# A nanobody against a cyanobacterial DNA polymerase beta domain-containing protein

Our target is a DNA polymerase beta domain-containing protein from Cyanophyceae.

Target sequence: MDLSSDILITRLREHAPIWSERFGVRSLRMFGSWARGTATPGSDVDLLVEFEGPATARRFYGLQLFLEDLLQQPIDLVTERALREELRSSVEADAITL

Starting nanobody, numbered sequentially along the chain: QVQLQESGGGLVQAGGSLRVSCAASGRTLGNFLVAWFRQAPGKEREFLAAMGPGGFTRYGDSVRGRFTISRDYAKNSVDLQLDGLRPEDTAVYYCAALDIYARRPGYFDYDYWGQGTQVTVSS

Structure prediction before any mutation:
Amino acid sequence: MDLSSDILITRLREHAPIWSERFGVRSLRMFGSWARGTATPGSDVDLLVEFEGPATARRFYGLQLFLEDLLQQPIDLVTERALREELRSSVEADAITL
Amino acid sequence: QVQLQESGGGLVQAGGSLRVSCAASGRTLGNFLVAWFRQAPGKEREFLAAMGPGGFTRYGDSVRGRFTISRDYAKNSVDLQLDGLRPEDTAVYYCAALDIYARRPGYFDYDYWGQGTQVTVSS
Repeated sequence: MDLSSDILITRLREHAPIWSERFGVRSLRMFGSWARGTATPGSDVDLLVEFEGPATARRFYGLQLFLEDLLQQPIDLVTERALREELRSSVEADAITL
Repeated sequence: QVQLQESGGGLVQAGGSLRVSCAASGRTLGNFLVAWFRQAPGKEREFLAAMGPGGFTRYGDSVRGRFTISRDYAKNSVDLQLDGLRPEDTAVYYCAALDIYARRPGYFDYDYWGQGTQVTVSS
């Protein structure tokens, strides 16, 4: 069975009570090639996160590790504050809320 | 409940190797995310490596290529092989475990921490 964006989205949504509660995630959105449906098997899964509180290193890397283990794919996890301004409108156009 | 115990620390010359081990009693670590950290005096605790229950691994930038995390299901342990050690690697090394798939509202922190094992690298 080939990996698809729909499979990734389904797994993320099924586990939302865990990753949102465990890591204090207010919002998690998928963007980039997987959100556009143009990803290849080696593509990172681009995720945009907003935390309920401070984005401490342990919280950030803990979430990243959880997502990598859940999806068995490399994750490129970006906070709202780290998202470069010139990319923001294209990300918002493509992003899928999880 | 889980109790974690680190072992394998000690004194080693620069360029040498050590293997530190995080063994658990109480429950199997197989369902846990297990991570290694270190803390040198006067510095903040630093993430080194982690292994999730699904087997995916991640390494901190400062140790990528030198440290290797592995899981031993028979011993119920998660080990960190420390190669190419330098004096700047001198620290107390801690393991931590997280039941990462359990639903727990509120604040993130690891569920269990070991007491640490000292690694000292002489020049």

Every structure here is computed, and every verdict on binding comes from a prediction about the interface, not from a measurement.

## The CDR3 and CDR2 loops

We begin in the binder's CDR3 with Arg103→Gln + Arg104→Tyr, and the modelled interface is plausibly less stable. This mutant trades positive charges for neutral side chains. Neither it nor the starting nanobody has a reliable placement on the target, so we have no contacts to explain the drop.

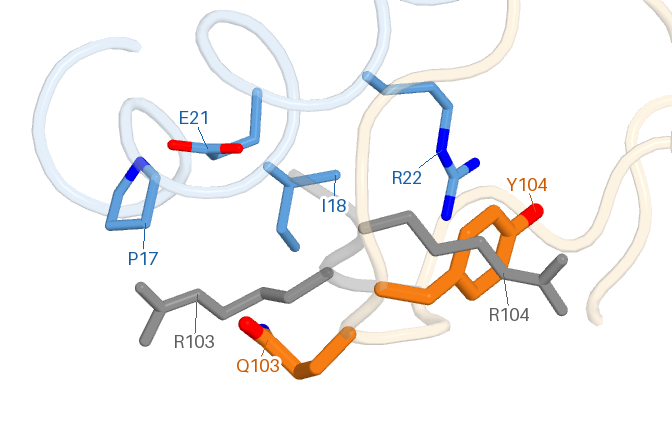
Arg103→Gln + Arg104→Tyr near target Pro17, Ile18, Glu21 and Arg22, with old side chains gray, new ones orange and target residues blue. In every panel, a dashed line is a polar contact in that particular model; the text goes by what most predictions agree on, which may be fewer bonds.

Over in CDR2, we try Gly52→Glu + Pro53→Asp + Gly54→Tyr, and predicted binding goes down. The loop gains acids and an aromatic ring while giving up flexible glycines. Its position remains uncertain, so the cause does too.

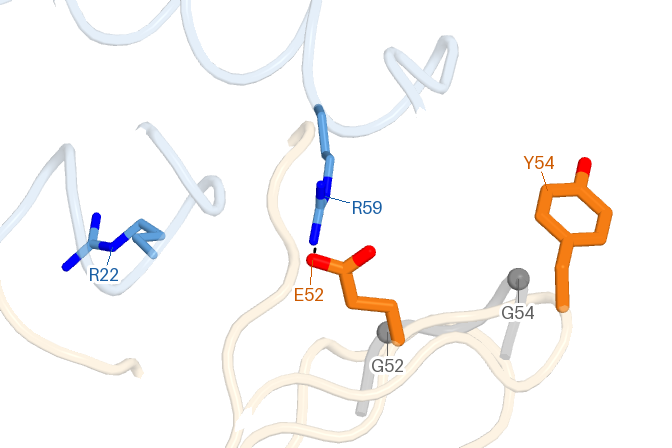
Gly54→Tyr + Gly52→Glu near target Arg22 and Arg59, with the old binder overlaid on the new pose.

With Gly52→Arg + Arg104→Ile + Gly106→Met, computed affinity decreases relative to the starting design. This time position 52 takes a positive charge and CDR3 becomes more hydrophobic, but again there is no trustworthy complex to interpret.

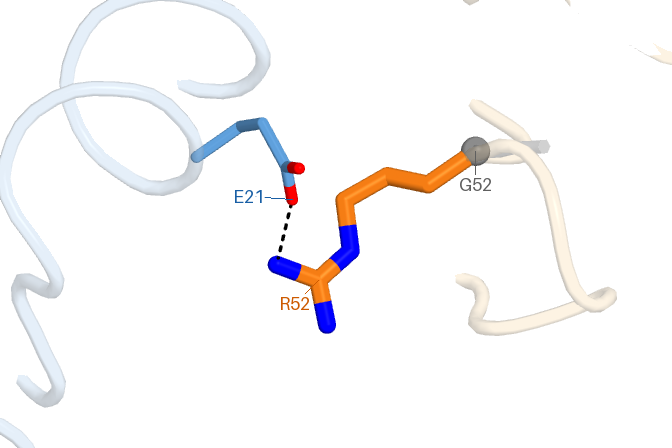
Gly52→Arg near target Glu21, with the old binder overlaid on the new pose.

So here's the deal with Gly54→Ser + Phe56→Tyr: this mutant is predicted to bind better. A credible pose appears, in which the binder's Ser54 makes hydrogen bonds to target Asp69, including one involving backbone. Tyr56 also forms a backbone hydrogen bond to Asp69 and rests against the target's Glu68, Asp69 and Gln72.

A small hydroxyl group is a natural partner for a carboxylate, and tyrosine offers a broad packing surface with a polar tip. We can't divide the credit, and both replacements carry forward in the best design so far.

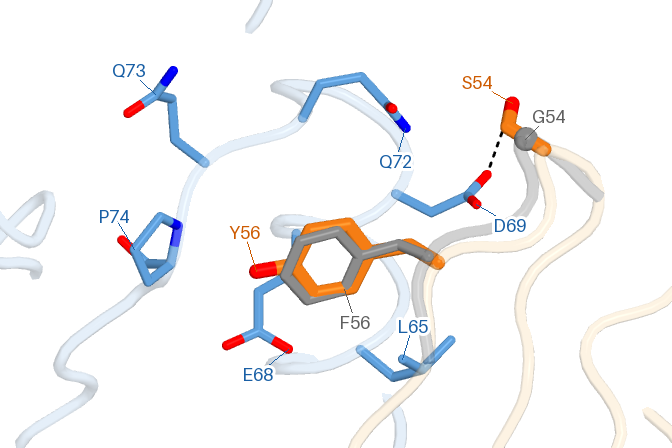
Phe56→Tyr + Gly54→Ser beside target Leu65, Glu68, Asp69 and Gln72.

## Aromatic and charged side chains in the loops

After Pro105→Ile + Phe108→Ala, the predicted interface is plausibly much less stable. The binder's Pro105 only grazes target Glu21, but Phe108 lies against the target's Glu21, Phe23, Gly24 and Arg59. Alanine cannot cover that surface, which may be why the pose becomes unreliable, though losing proline's rigidity could also matter.

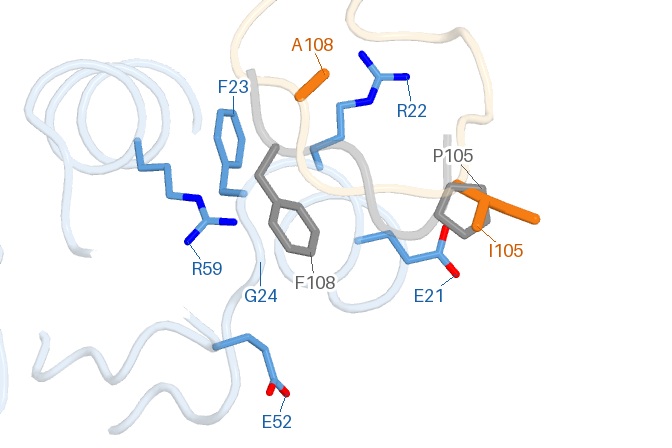
Phe108→Ala + Pro105→Ile near target Glu21, Phe23, Gly24 and Arg59.

Now a note on Gly55→Asn + Tyr56→Leu + Pro105→His: modelled binding goes down sharply. The binder's Gly55 and Pro105 make only glancing contact, with target Asp69 and Glu21 respectively, while Tyr56 packs broadly. Leucine may be a poor substitute for that flat ring, and asparagine may disturb the turn. The mutant has no dependable pose to help us decide.

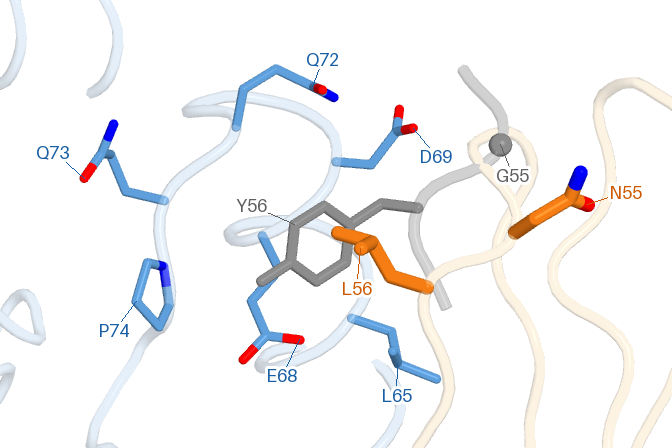
Tyr56→Leu + Gly55→Asn near target Glu68, Asp69 and Gln72.

Following Gly52→Asp + Pro53→Ile + Tyr56→Asp, predicted affinity falls far below that of the best design so far. The binder's Gly52 and Pro53 both skim target Asp69, and Tyr56 leans on it and on Glu68. We are removing a ring and bringing acids toward an acidic patch, so repulsion and lost packing could both explain why no clear pose survives.

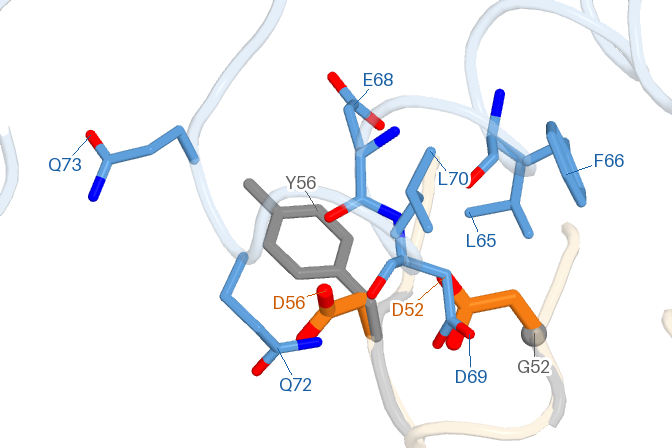
Tyr56→Asp + Gly52→Asp near target Leu65, Glu68 and Asp69, overlaid on the earlier pose.

Here's the story with Arg58→Val + Asp109→Gly + Asp111→Ser: the mutant is expected to bind far worse. Watch the numbering, because both chains have an Arg58. The binder's forms a salt bridge with target Glu68 and packs against Gln64. The target's pairs with binder Asp109, while binder Asp111 pairs with target Arg22. Neutral side chains cannot keep these salt bridges, a likely reason the placement becomes uncertain.

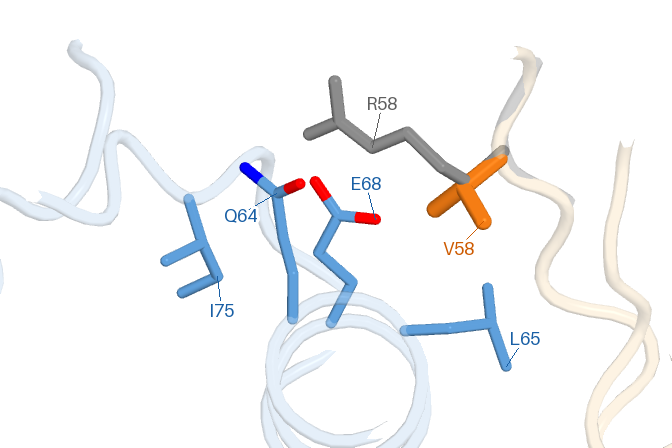
Binder Arg58→Val near target Gln64, Leu65 and Glu68, overlaid on the earlier pose.

## Along the CDR2 strands

With Ala50→Val + Arg58→Gln, the computed interface is plausibly far less stable. The binder's Ala50 sits against target Leu65, where branched valine may be too bulky. Glutamine can form hydrogen bonds but lacks the charge for a salt bridge to target Glu68. Either change could account for the loss of a convincing pose.

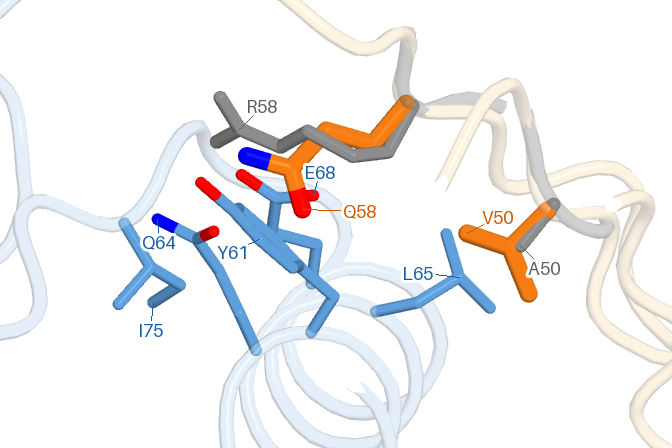
Binder Arg58→Gln + Ala50→Val near target Tyr61, Gln64, Leu65 and Glu68, overlaid on the earlier pose.

As for Gly52→Pro + Thr57→Tyr, predicted binding goes down. Both original residues only brush the target, Gly52 at Leu65 and Asp69, and Thr57 at Leu65 and Glu68. Such light contacts do little to explain why the pose is now in doubt. Perhaps the loop cannot accommodate a rigid proline or an extra ring.

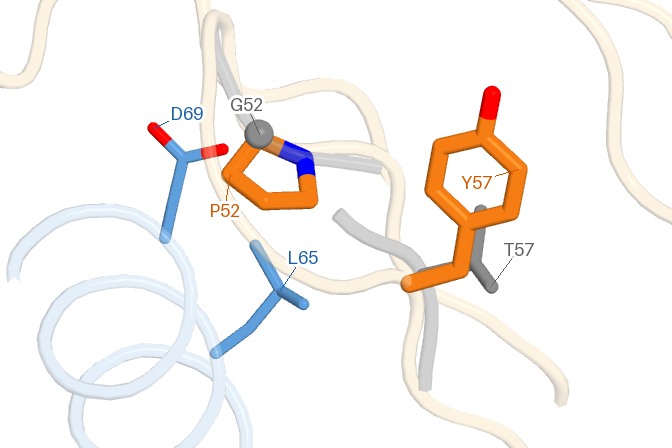
Gly52→Pro + Thr57→Tyr near target Leu65 and Asp69, overlaid on the earlier pose.

After Gly52→Tyr + Tyr56→Thr + Thr57→Lys, modelled affinity decreases steeply against the best design so far, and the placement is unresolved. Threonine probably cannot reproduce the binder's Tyr56 packing against target Glu68, Asp69 and Gln72. A ring at 52 may crowd target Leu65, and a lysine near these acids is evidently not enough to compensate.

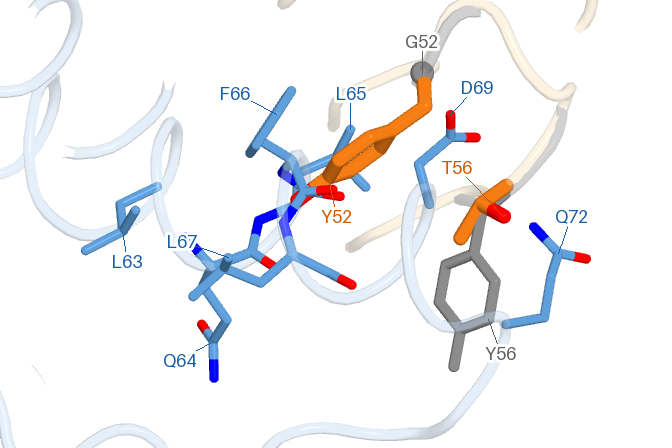
Tyr56→Thr + Gly52→Tyr near target Leu65, Asp69 and Gln72, overlaid on the earlier pose.

## Hydrophobic side chains across the CDRs

So what about Leu33→Ile + Ala102→Leu + Phe108→Tyr? This mutant is predicted to bind far better. In CDR1, Ile33 keeps leucine's hydrophobic contacts with target Leu65 and Phe66. In CDR3, Ala102 hardly reaches target Arg22, whereas Leu102 makes a backbone hydrogen bond to it. Tyr108 stays against target Phe23, Gly24 and Arg59, though it no longer packs against Glu21.

Elsewhere, binder Pro53 settles against target Asp69, binder Arg58 gains a hydrogen bond to target Gln64, and binder Arg104 is no longer close to the like-charged target Arg22. Packing is lost between binder Phe47 and target Tyr61, and between binder Ala50 and target Leu65. The gain may come from this overall reseating, and we keep all three replacements.

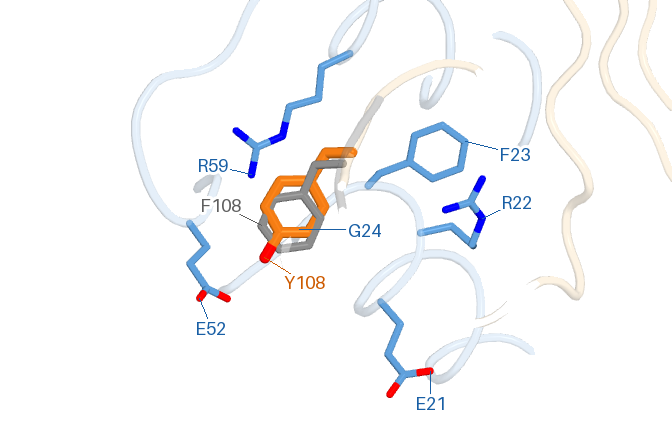
Phe108→Tyr beside target Glu21, Phe23, Gly24 and Arg59.

Following Met51→Trp + Gly52→Phe + Tyr110→Phe, the predicted interface is plausibly much less stable. The binder's Met51 and Gly52 just touch target Leu65, and Tyr110 rests against target Arg58. Large rings may overfill the space by Leu65, although without a firm pose we cannot rule out the missing hydroxyl at 110.

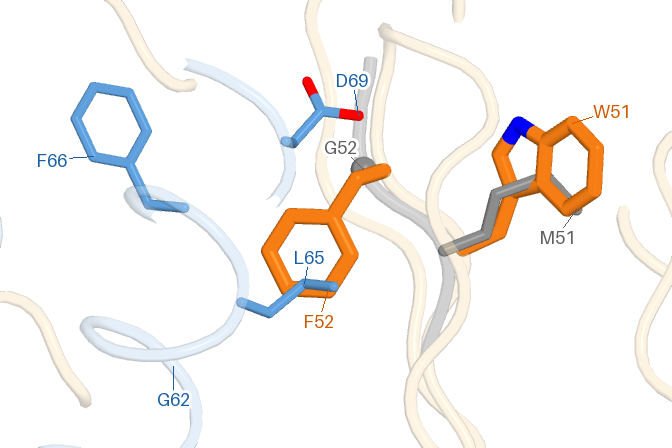
Gly52→Phe + Met51→Trp near target Gly62, Leu65, Phe66 and Asp69, overlaid on the earlier pose.

A note on Ile100→Val + Tyr108→Phe + Tyr110→Phe: computed binding goes down. Each residue keeps its target partners, Val100 with Phe66, Phe108 with Phe23, Gly24 and Arg59, and Phe110 with Arg58. Binder Arg58 loses its hydrogen bond to target Gln64, but Ser54 gains one to target Gln72, and the binder's Phe47 and Ala50 resume their packing. These contacts offer no clear explanation, though the lost hydroxyls or the smaller valine may contribute.

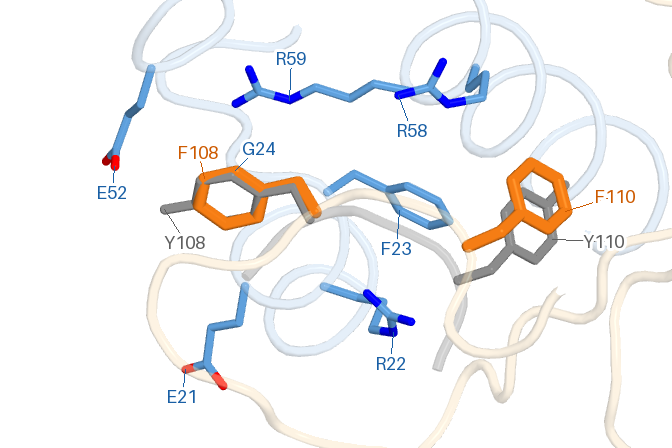
Tyr108→Phe + Tyr110→Phe near target Phe23, Gly24, Arg58 and Arg59.

## Charges on CDR2 and CDR3

With Pro53→Glu + Asp111→Ala, expected affinity drops far below that of the best design so far, and the pose is no longer credible. Glutamate puts a negative charge where the binder's Pro53 packs against target Asp69, and alanine removes the salt bridge to target Arg22. Both look electrostatically costly.

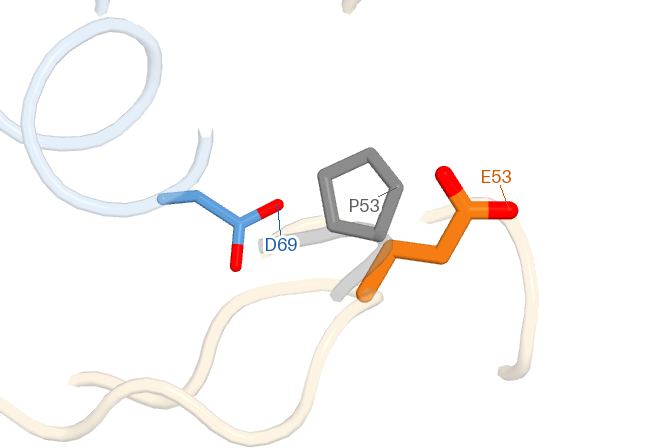
Pro53→Glu beside target Asp69.

And here's the deal with Arg58→Lys + Arg103→Met: the mutant is predicted to bind better. The binder's Lys58 preserves the salt bridge to target Glu68, giving up arginine's packing and hydrogen bond with Gln64 to lie against Leu65. Met103 exchanges a salt bridge with target Glu21 for packing against Ile18, Glu21 and Arg22.

Binder Tyr108 and Asp109 also engage target Arg22, through packing and a backbone hydrogen bond respectively. A flexible, uncharged methionine may let CDR3 nestle closer to that arginine, though its effect isn't isolated. Both replacements stay.

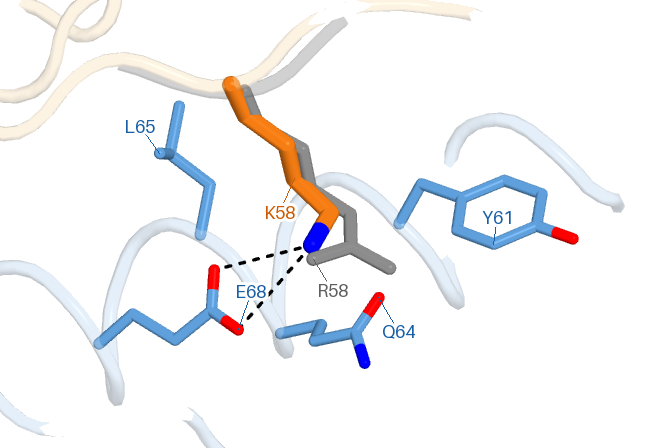
Binder Arg58→Lys beside target Tyr61, Gln64, Leu65 and Glu68.

## The whole interface

That mutant is our best overall, with a confidently modelled interface and far better predicted binding than the start. It carries Leu33→Ile + Gly54→Ser + Phe56→Tyr + Arg58→Lys + Ala102→Leu + Arg103→Met + Phe108→Tyr.

Its sequence: QVQLQESGGGLVQAGGSLRVSCAASGRTLGNFIVAWFRQAPGKEREFLAAMGPSGYTKYGDSVRGRFTISRDYAKNSVDLQLDGLRPEDTAVYYCAALDIYLMRPGYYDYDYWGQGTQVTVSS

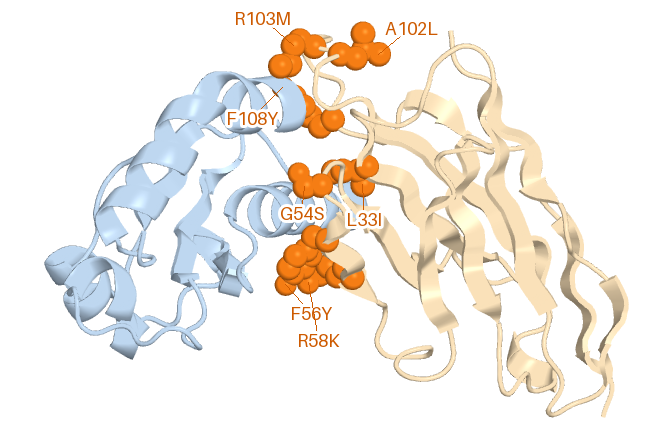
The final complex, with the target pale blue, the binder pale orange and side chains that differ from the start as orange spheres.

So what does this target want? Since replacements always come in groups, we have patterns more than single-residue rules. At the target's acidic Glu68 and Asp69, the predictions favor a small hydrogen-bonding residue at binder position 54, tyrosine at 56 and a positive charge at 58. Nearby, target Leu65 and Phe66 suit aliphatic side chains, with Ile33 covering both and Ile100 meeting Phe66.

Around target Ile18, Arg22 and Phe23, the predictions favor hydrophobic packing from the binder's Leu98, Tyr101 and Met103, an aromatic ring at 108, and backbone hydrogen bonds to Arg22 from positions 99, 102 and 109. Binder Asp111 and Asp109 supply the acids for target Arg22 and Arg58, with Tyr110 and framework Phe37 and Trp113 packing against the latter.

The predictions argue against putting acids near target Asp69, replacing the binder's Gly52, giving up the rings at 56 and 108, or neutralizing binder positions 58, 109 and 111.